# Substitutions in an antibody Fv directed at a Thermoprotei RNA-binding protein

A helical glutamate, lying against two phenylalanines of the antibody heavy chain, marks the site where the starting Fv meets its target, an RNA-binding protein from Thermoprotei. All structures and substitution effects are computed predictions, not measurements.

Target sequence: MSTALSNSAVSLVVVRVGKRGITNALIRELDNILKARGVVKVKLLRSFRESHDVDREVRARLAEELAERLRAEVIDVRGYTIVLKRGRGITG

Starting Fv: VH: QVQLVQSGAEVKKPGASVKVSCKASGYTFTSRFINWVRQATGQGLEWMGWINPKRGTTGYAQKFQGRVTMTRNTSISTAYMELSSLRSEDTAVYYCARFIGEPTSAYYDYWGQGTTVTVSS VL: QSVLTQPPSVSAAPGQKVTISCSGSSSDVGSPSVSWYQQLPGTAPKLLIYDNSKRPSGIPDRFSGSKSGTSATLGITGLQTGDEADYYCGTLGHLFTSSFVFGGGTKLTVL

Predicted starting complex, target first:
């Protein structure tokens, strides 16, 4: 078994990131979902990736920055999706 | 109490590298990001990048990509910033600072005392 | 420029009050939070205000912060000669190229 998420029939809330990018409003939306559900999937749309030159290395760094700001853990990164889980509320 | 203590002043020639240390105490070192900020004489504060001490991952300001390397040693609660290919315009005081993050708020609650790096030709 | 503009200097006499502005423009529809830092001559910056208006323990209440729209203000009342310092605002920046952005700084001269 890899993770509990990968082995369960779970309907994840998906937040799509378009050409406006990762705004404070988007961060607040992600925080609310993590507070309510504990987990969220972030999908980086083509319009975002092209506007911000997102490749695999930038994607990995973005996942770390998102997790840090959201007090969450990165539990999966595949293609251009990132799965975040709030485990311990580590804001520091 | 929380302290960040930095290594002493450095004098370097152009083209050399410098490595500044930042020893943390009074909290769990791996619980917070450490950021590096520099200040040239008579100038403002310039953000350089962050390190996550728990994972060793980093993010650098675009200006410093390719010249800066941030590392840490968790067994001695110490963060490091190395800047290579030094130029005279890199002459500055270099600070480490503890980052406190919330989803819509971020700030630095404790700062190191600063490390003066002088690059003279 | 980044996103935060401060006046380069302000001055006032001891006992007076002063305000220091920090103005940004945002391509972001949300409102960033602002923090303020005091840098006394020859010393490291020190956190003065966080989350727009909150004071850390040990900062007297004559220091205050507020934010309206894309503009923030640091207020200092009962000015003392020891308040002579540089003051910086800071806020969250764009994730990929800058995680944090400082204003250009304001030199406060007392007297």
């Amino acid at each position: 078994m890899s993770t509990a998420l990968s082995n369960s029939a779970v309907s994840l809330v998906v937040v799509r990131v378009g050409k406006r990018g990762i705004t404070n409003a988007l961060i607040r939306e992600l925080d609310n979902i993590l507070k309510a559900r504990g987990v969220v999937k972030v999908k980086l749309l083509r319009s975002f990736r092209e506007s911000h030159d997102v490749d695999r290395e930038v994607r990995a760094r973005l996942a770390e920055e998102l997790a840090e700001r959201l007090r969450a853990e990165v539990i999966d990164v595949r293609g251009y999706t990132i799965v975040l889980k709030r485990g311990r509320g580590i804001t520091g | 109490q929380v302290q960040l203590v930095q290594s002493g002043a450095e004098v370097k020639k152009p083209g050399a590298s410098v490595k500044v240390s930042c020893k943390a105490s009074g909290y769990t070192f791996t619980s917070r990001f450490i950021n590096w900020v520099r200040q040239a004489t008579g100038q403002g504060l310039e953000w350089m990048g962050w390190i996550n001490p728990k994972r060793g991952t980093t993010g650098y300001a675009q200006k410093f990509q390719g010249r800066v390397t941030m590392t840490r040693n968790t067994s001695i609660s110490t963060a490091y910033m190395e800047l290579s290919s030094l130029r005279s315009e890199d002459t500055a005081v270099y600070y480490c600072a503890r980052f406190i993050g919330e989803p819509t708020s971020a700030y630095y609650d404790y700062w190191g005392q600063g490390t003066t790096v002088t690059v003279s030709s | 420029q980044s996103v935060l503009t401060q006046p380069p200097s302000v001055s006032a006499a001891p006992g007076q009050k002063v305000t220091i502005s920090c103005s940004g423009s945002s391509s972001d529809v949300g409102s960033p939070s602002v923090s303020w830092y005091q840098q006394l001559p020859g010393t490291a910056p020190k956190l003065l205000i966080y989350d727009n208006s909150k004071r850390p323990s040990g900062i007297p209440d004559r220091f205050s912060g507020s934010k309206s729209g894309t503009s923030a203000t640091l207020g200092i009342t009962g000015l003392q000669t020891g308040d002579e310092a540089d003051y910086y605002c800071g806020t969250l920046g764009h994730l990929f190229t800058s995680s944090f952005v400082f204003g250009g700084g304001t030199k406060l001269t007392v007297l």

Numbering is sequential along each chain and follows no antibody scheme. Binder residues are labelled heavy or light, and unlabelled residues belong to the target. Each design is made from and compared with the incumbent, the best design so far.

## Heavy G101K and light S31G

Heavy G101 in CDR-H3 grazes E68, and light S31 in CDR-L1 grazes N24 and R28. The variant is predicted to behave as a compromised binder and is set aside. It has no reliable pose, and neither substitution can be singled out.

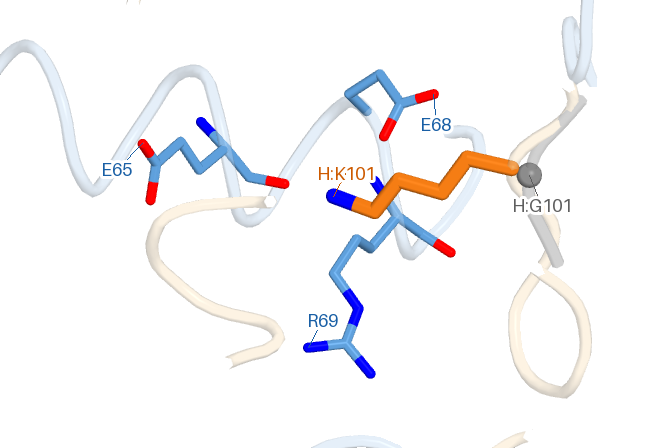
Heavy G101K is laid onto the earlier pose near E65, E68 and R69, with the old residue gray, the new side chain orange and target residues blue. Dashes in these pictures mark polar contacts in a single prediction; the discussion ignores those that don't recur across predictions.

## Heavy T104W and light D28T

Heavy T104 in CDR-H3 rests against R28, while light D28 in CDR-L1 has no lasting target contact. The predicted outcome for binding is a decline. The new placement is uncertain, so crowding by tryptophan and a disturbed light-chain loop both remain possible.

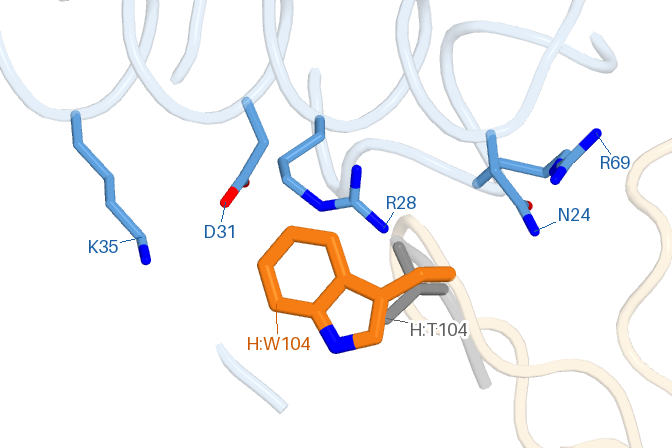
Heavy T104W is shown with N24, R28, D31, K35 and R69.

## Heavy R32W and light L92I

Heavy R32 in CDR-H1 brushes T91 and G92, and light L92 in CDR-L3 lies against R69. The variant is predicted to be affinity-lowering. No dependable complex emerges to distinguish the effect of the large ring from that of the shifted aliphatic branch.

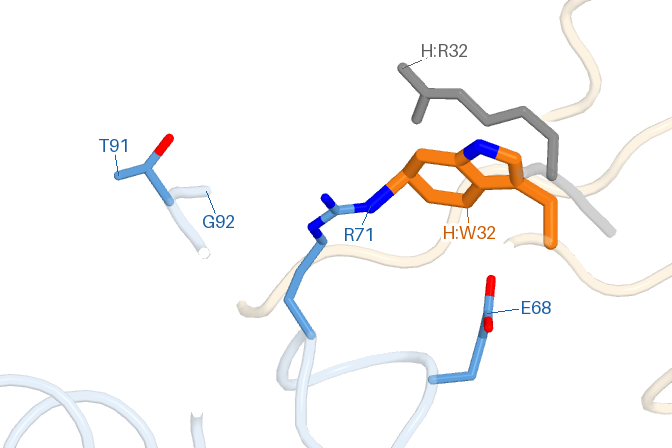
Heavy R32W is shown with E68, R71, T91 and G92.

## Heavy G59K

Heavy G59 in CDR-H2 makes marginal contact with R61. The design is modelled as a poorer binder. Its pose is unresolved, but lysine plausibly brings unwelcome bulk and positive charge beside the target arginine.

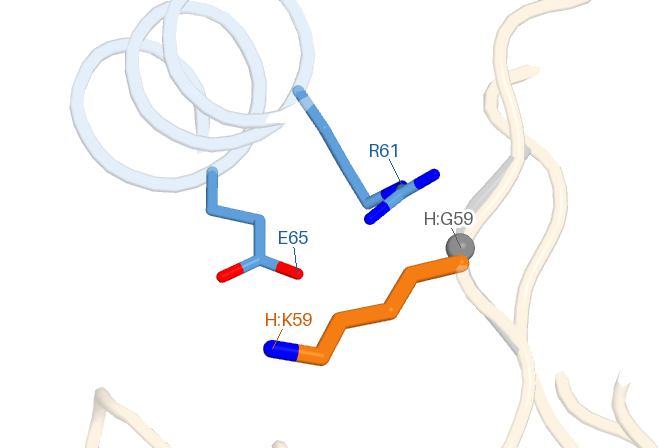
Heavy G59K is laid onto the earlier pose near R61 and E65.

## Heavy F99G and light L92N

Heavy F99 in CDR-H3 leans on E68, and light L92 on R69. Predicted binding declines, and no clear pose remains. Both substitutions remove nonpolar surface that may cover the carbon portions of these charged side chains.

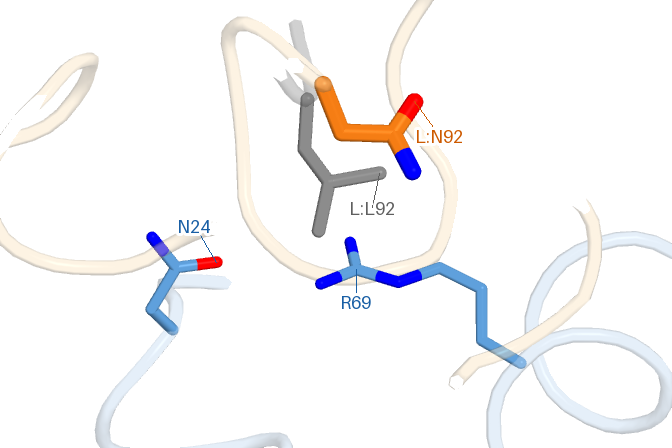
Light L92N is laid onto the earlier pose near N24 and R69.

## Heavy P103W

Heavy P103 in CDR-H3 sits against D31 and has a backbone hydrogen bond with R69. The substitution is expected to lower affinity. The variant cannot be placed reliably; tryptophan may be too large here, or the loop may need the rigidity of proline.

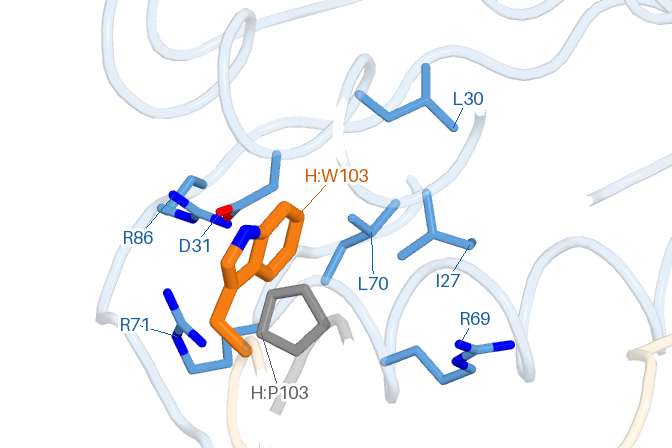
Heavy P103W is laid onto the earlier pose near I27, D31, R69 and L70.

## Heavy R32F and light L95I

Heavy R32 skims T91 and G92, while light L95 in CDR-L3 nestles among I22, L62, E65 and L66. The variant is predicted to bind less well and has no settled pose. Isoleucine, branched next to the backbone, may fit this largely hydrophobic patch poorly, although loss of the arginine could equally be responsible.

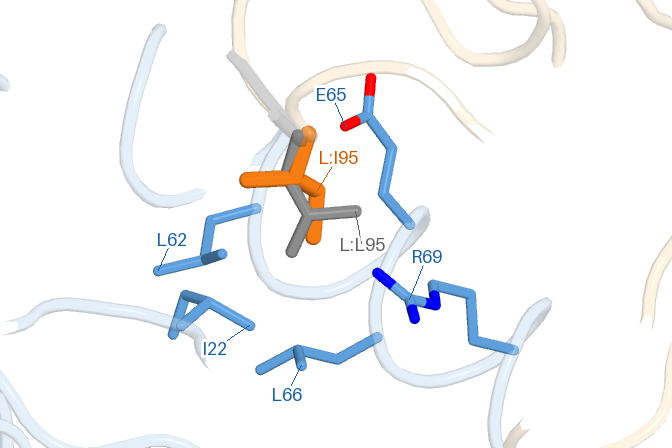
Light L95I is shown with I22, L62, E65, L66 and R69.

## Heavy G101R

Heavy G101, in faint contact with E68, is here replaced alone. The computed outcome is a decline in binding. No trustworthy pose results, but a long cationic side chain may be repelled by R69 and R71 despite the neighbouring glutamate.

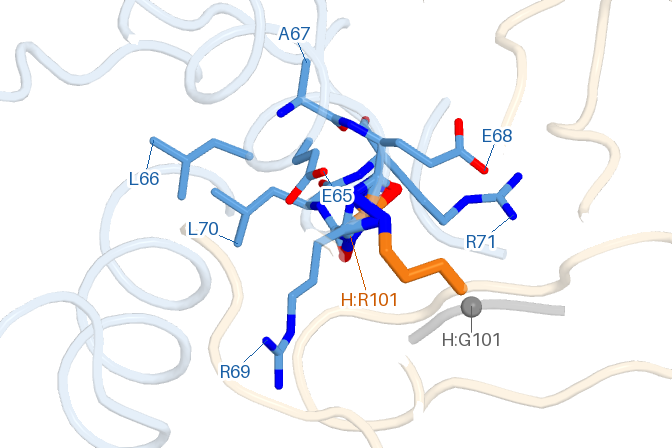
Heavy G101R is shown with the target segment from E65 to R71.

## Heavy S31K and heavy R55K

Heavy S31 in CDR-H1 just reaches G92, and heavy R55 in CDR-H2 lies along E64 in a salt bridge. The pair is predicted to be affinity-lowering. Lysine preserves the charge of heavy R55, but the geometry is too uncertain to show whether the bridge survives.

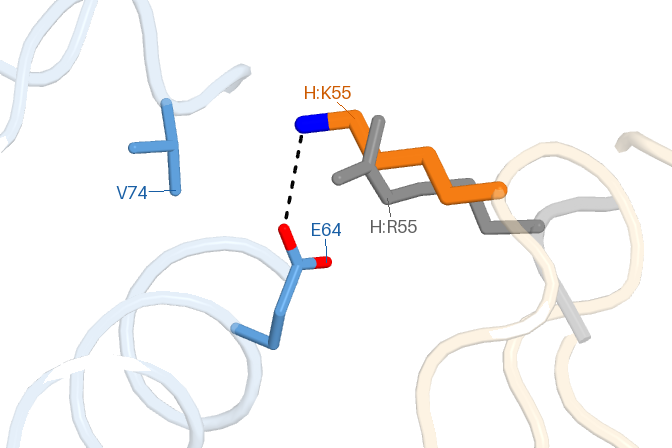
Heavy R55K is shown with E64 and V74.

## Heavy R32K and heavy R55S

Heavy R32 lightly touches T91 and G92, and heavy R55 pairs with E64. The variant is modelled as a compromised binder, so the starting Fv remains the incumbent. Serine cannot form a salt bridge, but with two substitutions and no credible pose, the cause is open.

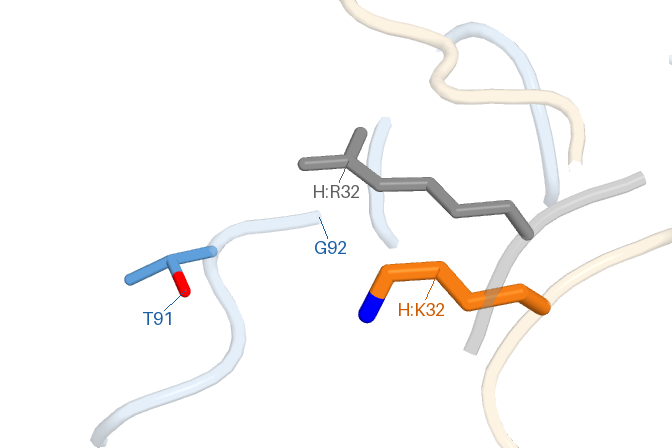
Heavy R32K is shown with T91 and G92.

## Heavy F33W

Heavy F33 in CDR-H1 rests on E68. The predicted outcome for binding is a large improvement, and this design becomes the incumbent.

Tryptophan spans E64, E65 and E68 and hydrogen-bonds to E68. The indole probably suits this acidic helix face because it offers both a broad packing surface and a donor that phenylalanine lacks. Elsewhere, heavy K54 gains a salt bridge with E73, and backbone hydrogen bonds join heavy Y60 to R61 and light S31 to N24. Heavy T104 no longer lies against R28.

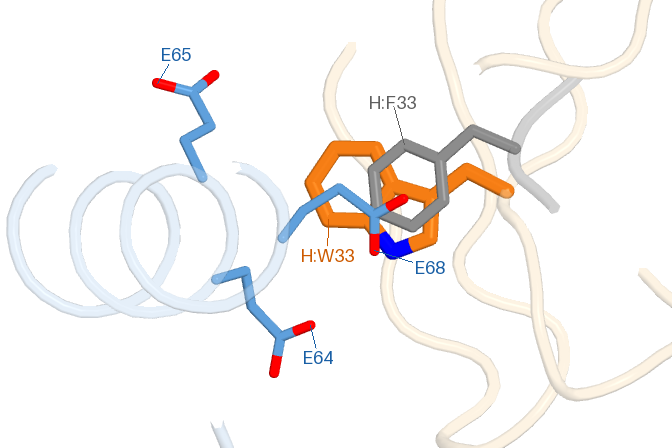
Heavy F33W is shown with E64, E65 and E68.

## Heavy G101L

In the incumbent, heavy G101 grazes E68, R69 and R71. The substitution is predicted to be affinity-enhancing and is carried forward.

Leucine settles against E68 and R69, while packing is lost between heavy W50 and E65, heavy F99 and E68, and light L92 and R69. A neutral side chain probably fills this space without a charge penalty. The contrast with arginine and lysine is only suggestive, because those designs lack heavy W33.

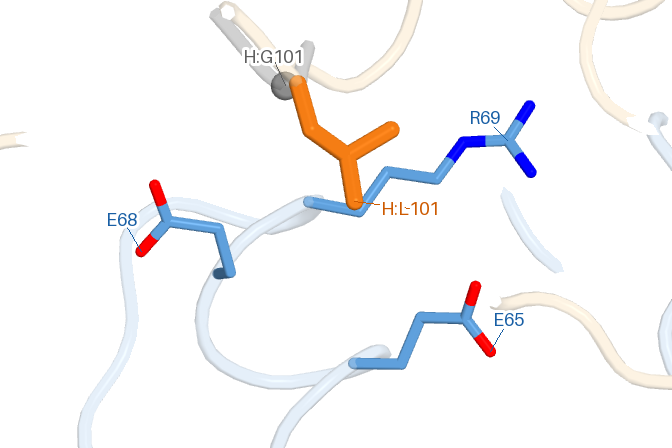
Heavy G101L is shown with E65, E68 and R69.

## Heavy T57I

Heavy T57 in CDR-H2 lies against E64 and hydrogen-bonds to it. The variant is predicted to bind about as well as the incumbent and is not retained. Isoleucine keeps the packing but not the hydrogen bond, and heavy W50 loses its packing against R61. Added nonpolar surface may roughly offset these losses.

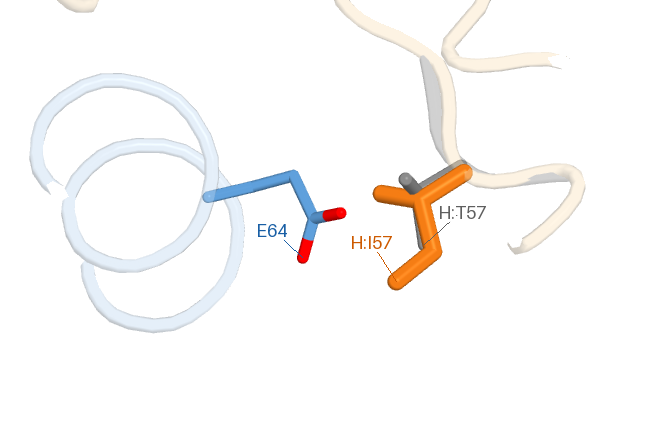
Heavy T57I is shown with E64.

## Heavy N52S and heavy R55S

Both CDR-H2 residues engage E64, heavy N52 by a hydrogen bond and heavy R55 by packing and a salt bridge. Predicted binding improves, and both serines enter the incumbent.

Heavy S55 hydrogen-bonds to E64, which heavy S52 only brushes. Heavy T57 loses its hydrogen bond to E64, and light F96 gains packing against F48. Smaller side chains may let the Fv seat more comfortably, though neither serine is isolated. The salt bridge appears dispensable here, so the earlier decline with heavy R55S may reflect heavy R32K or the different background.

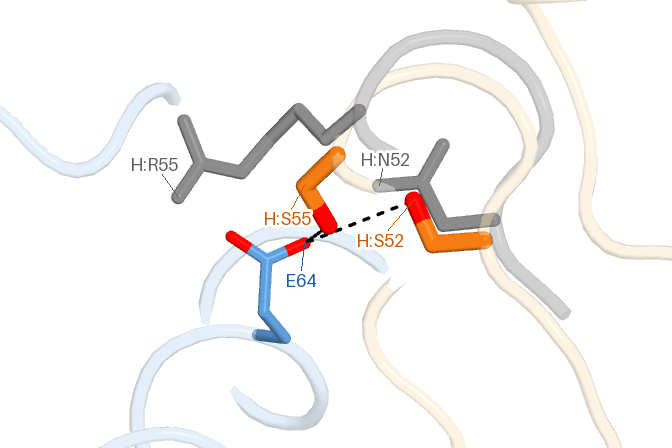
Heavy N52S and heavy R55S are shown with E64.

## Heavy I100V and light S53N

Neither heavy I100 in CDR-H3 nor light S53 in CDR-L2 touches the target consistently. The pair is predicted to lower affinity and is dropped. The new residues also lack steady contacts, and a like-charge approach between heavy R32 and R71 disappears. The contacts do not explain this decline.

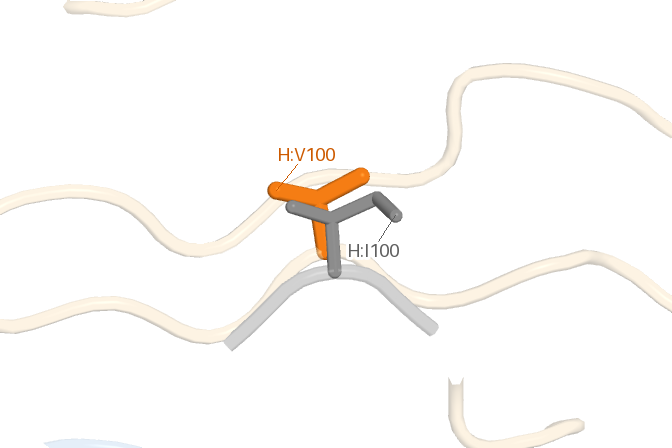
Heavy I100V is shown with no target residue near enough to draw.

## Heavy T57I and light S98T

Heavy T57 now rests against R61 and E64, while light S98 in CDR-L3 touches and hydrogen-bonds to E65. The variant is modelled as an improved binder and becomes the incumbent.

Heavy I57 extends its packing to A60, and light T98 keeps the interactions with E65 while adding a backbone hydrogen bond to it. Heavy S52 also gains packing against E64, as does light F96 against I22. The earlier neutral result for heavy T57I points toward light S98T, but CDR-H2 has since changed, so either may contribute.

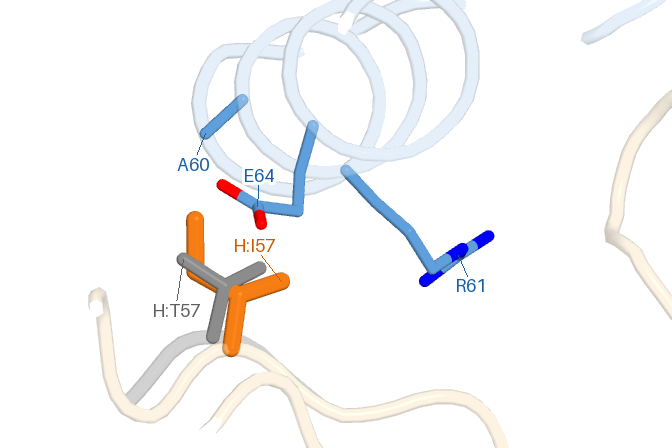
Heavy T57I is shown with A60, R61 and E64.

## Heavy S52K and light L95I

Heavy S52 sits against E64 and hydrogen-bonds to it, and light L95 now lies along I22, T23 and N24. The predicted outcome for binding is a large decline, and the incumbent stands. No reliable pose remains. Lysine may be too long despite its complementary charge, and light L95I appears in two unfavorable designs, but neither substitution is tested alone.

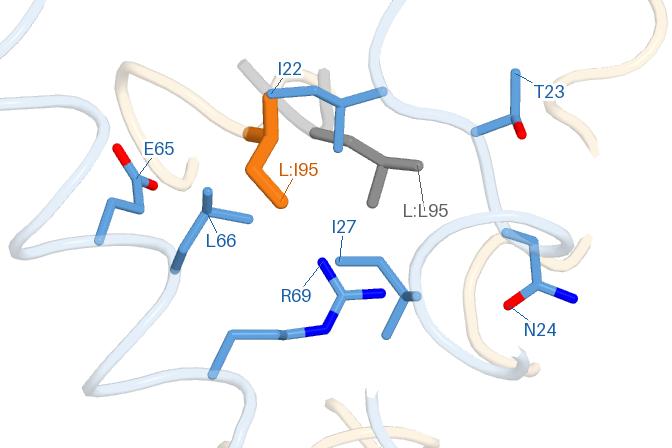
Light L95I is shown with I22, T23, N24, E65 and neighbouring target residues.

## The resulting design and the preferences of the site

The best design carries heavy F33W, N52S, R55S, T57I and G101L together with light S98T. It is predicted to bind far better than the starting Fv, and its interface is modelled with confidence.

Final Fv: VH: QVQLVQSGAEVKKPGASVKVSCKASGYTFTSRWINWVRQATGQGLEWMGWISPKSGITGYAQKFQGRVTMTRNTSISTAYMELSSLRSEDTAVYYCARFILEPTSAYYDYWGQGTTVTVSS VL: QSVLTQPPSVSAAPGQKVTISCSGSSSDVGSPSVSWYQQLPGTAPKLLIYDNSKRPSGIPDRFSGSKSGTSATLGITGLQTGDEADYYCGTLGHLFTTSFVFGGGTKLTVL

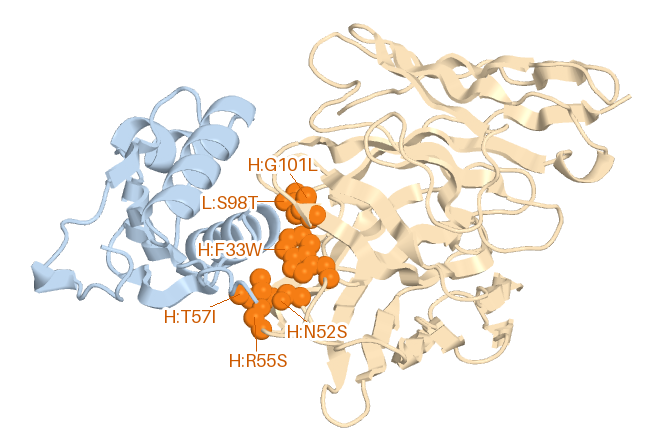
The final complex is shown with the target pale blue, the binder pale orange and the side chains that differ from the start as orange spheres.

The predictions favor covering the helix face of R61, E64, E65, E68 and R69 with uncharged side chains that pack and form hydrogen bonds. The clearest evidence supports tryptophan at heavy 33, across the glutamates, and leucine at heavy 101, against E68 and R69. Paired substitutions support small hydroxyl residues at heavy 52 and 55 beside E64, and isoleucine at heavy 57 together with threonine at light 98.

Around this core, heavy P103 meets D31, R69 and L70, light L95 covers I22 through N24, and aromatic light F96 occupies the patch formed by I22, F48, H52, V58 and L62. The predictions favor keeping the proline and, less certainly, the leucine; alternatives to the phenylalanine are untested. They disfavor tryptophan at heavy 103 and long cationic side chains at heavy 59, heavy 101 and possibly heavy 52, even though glutamates lie close by.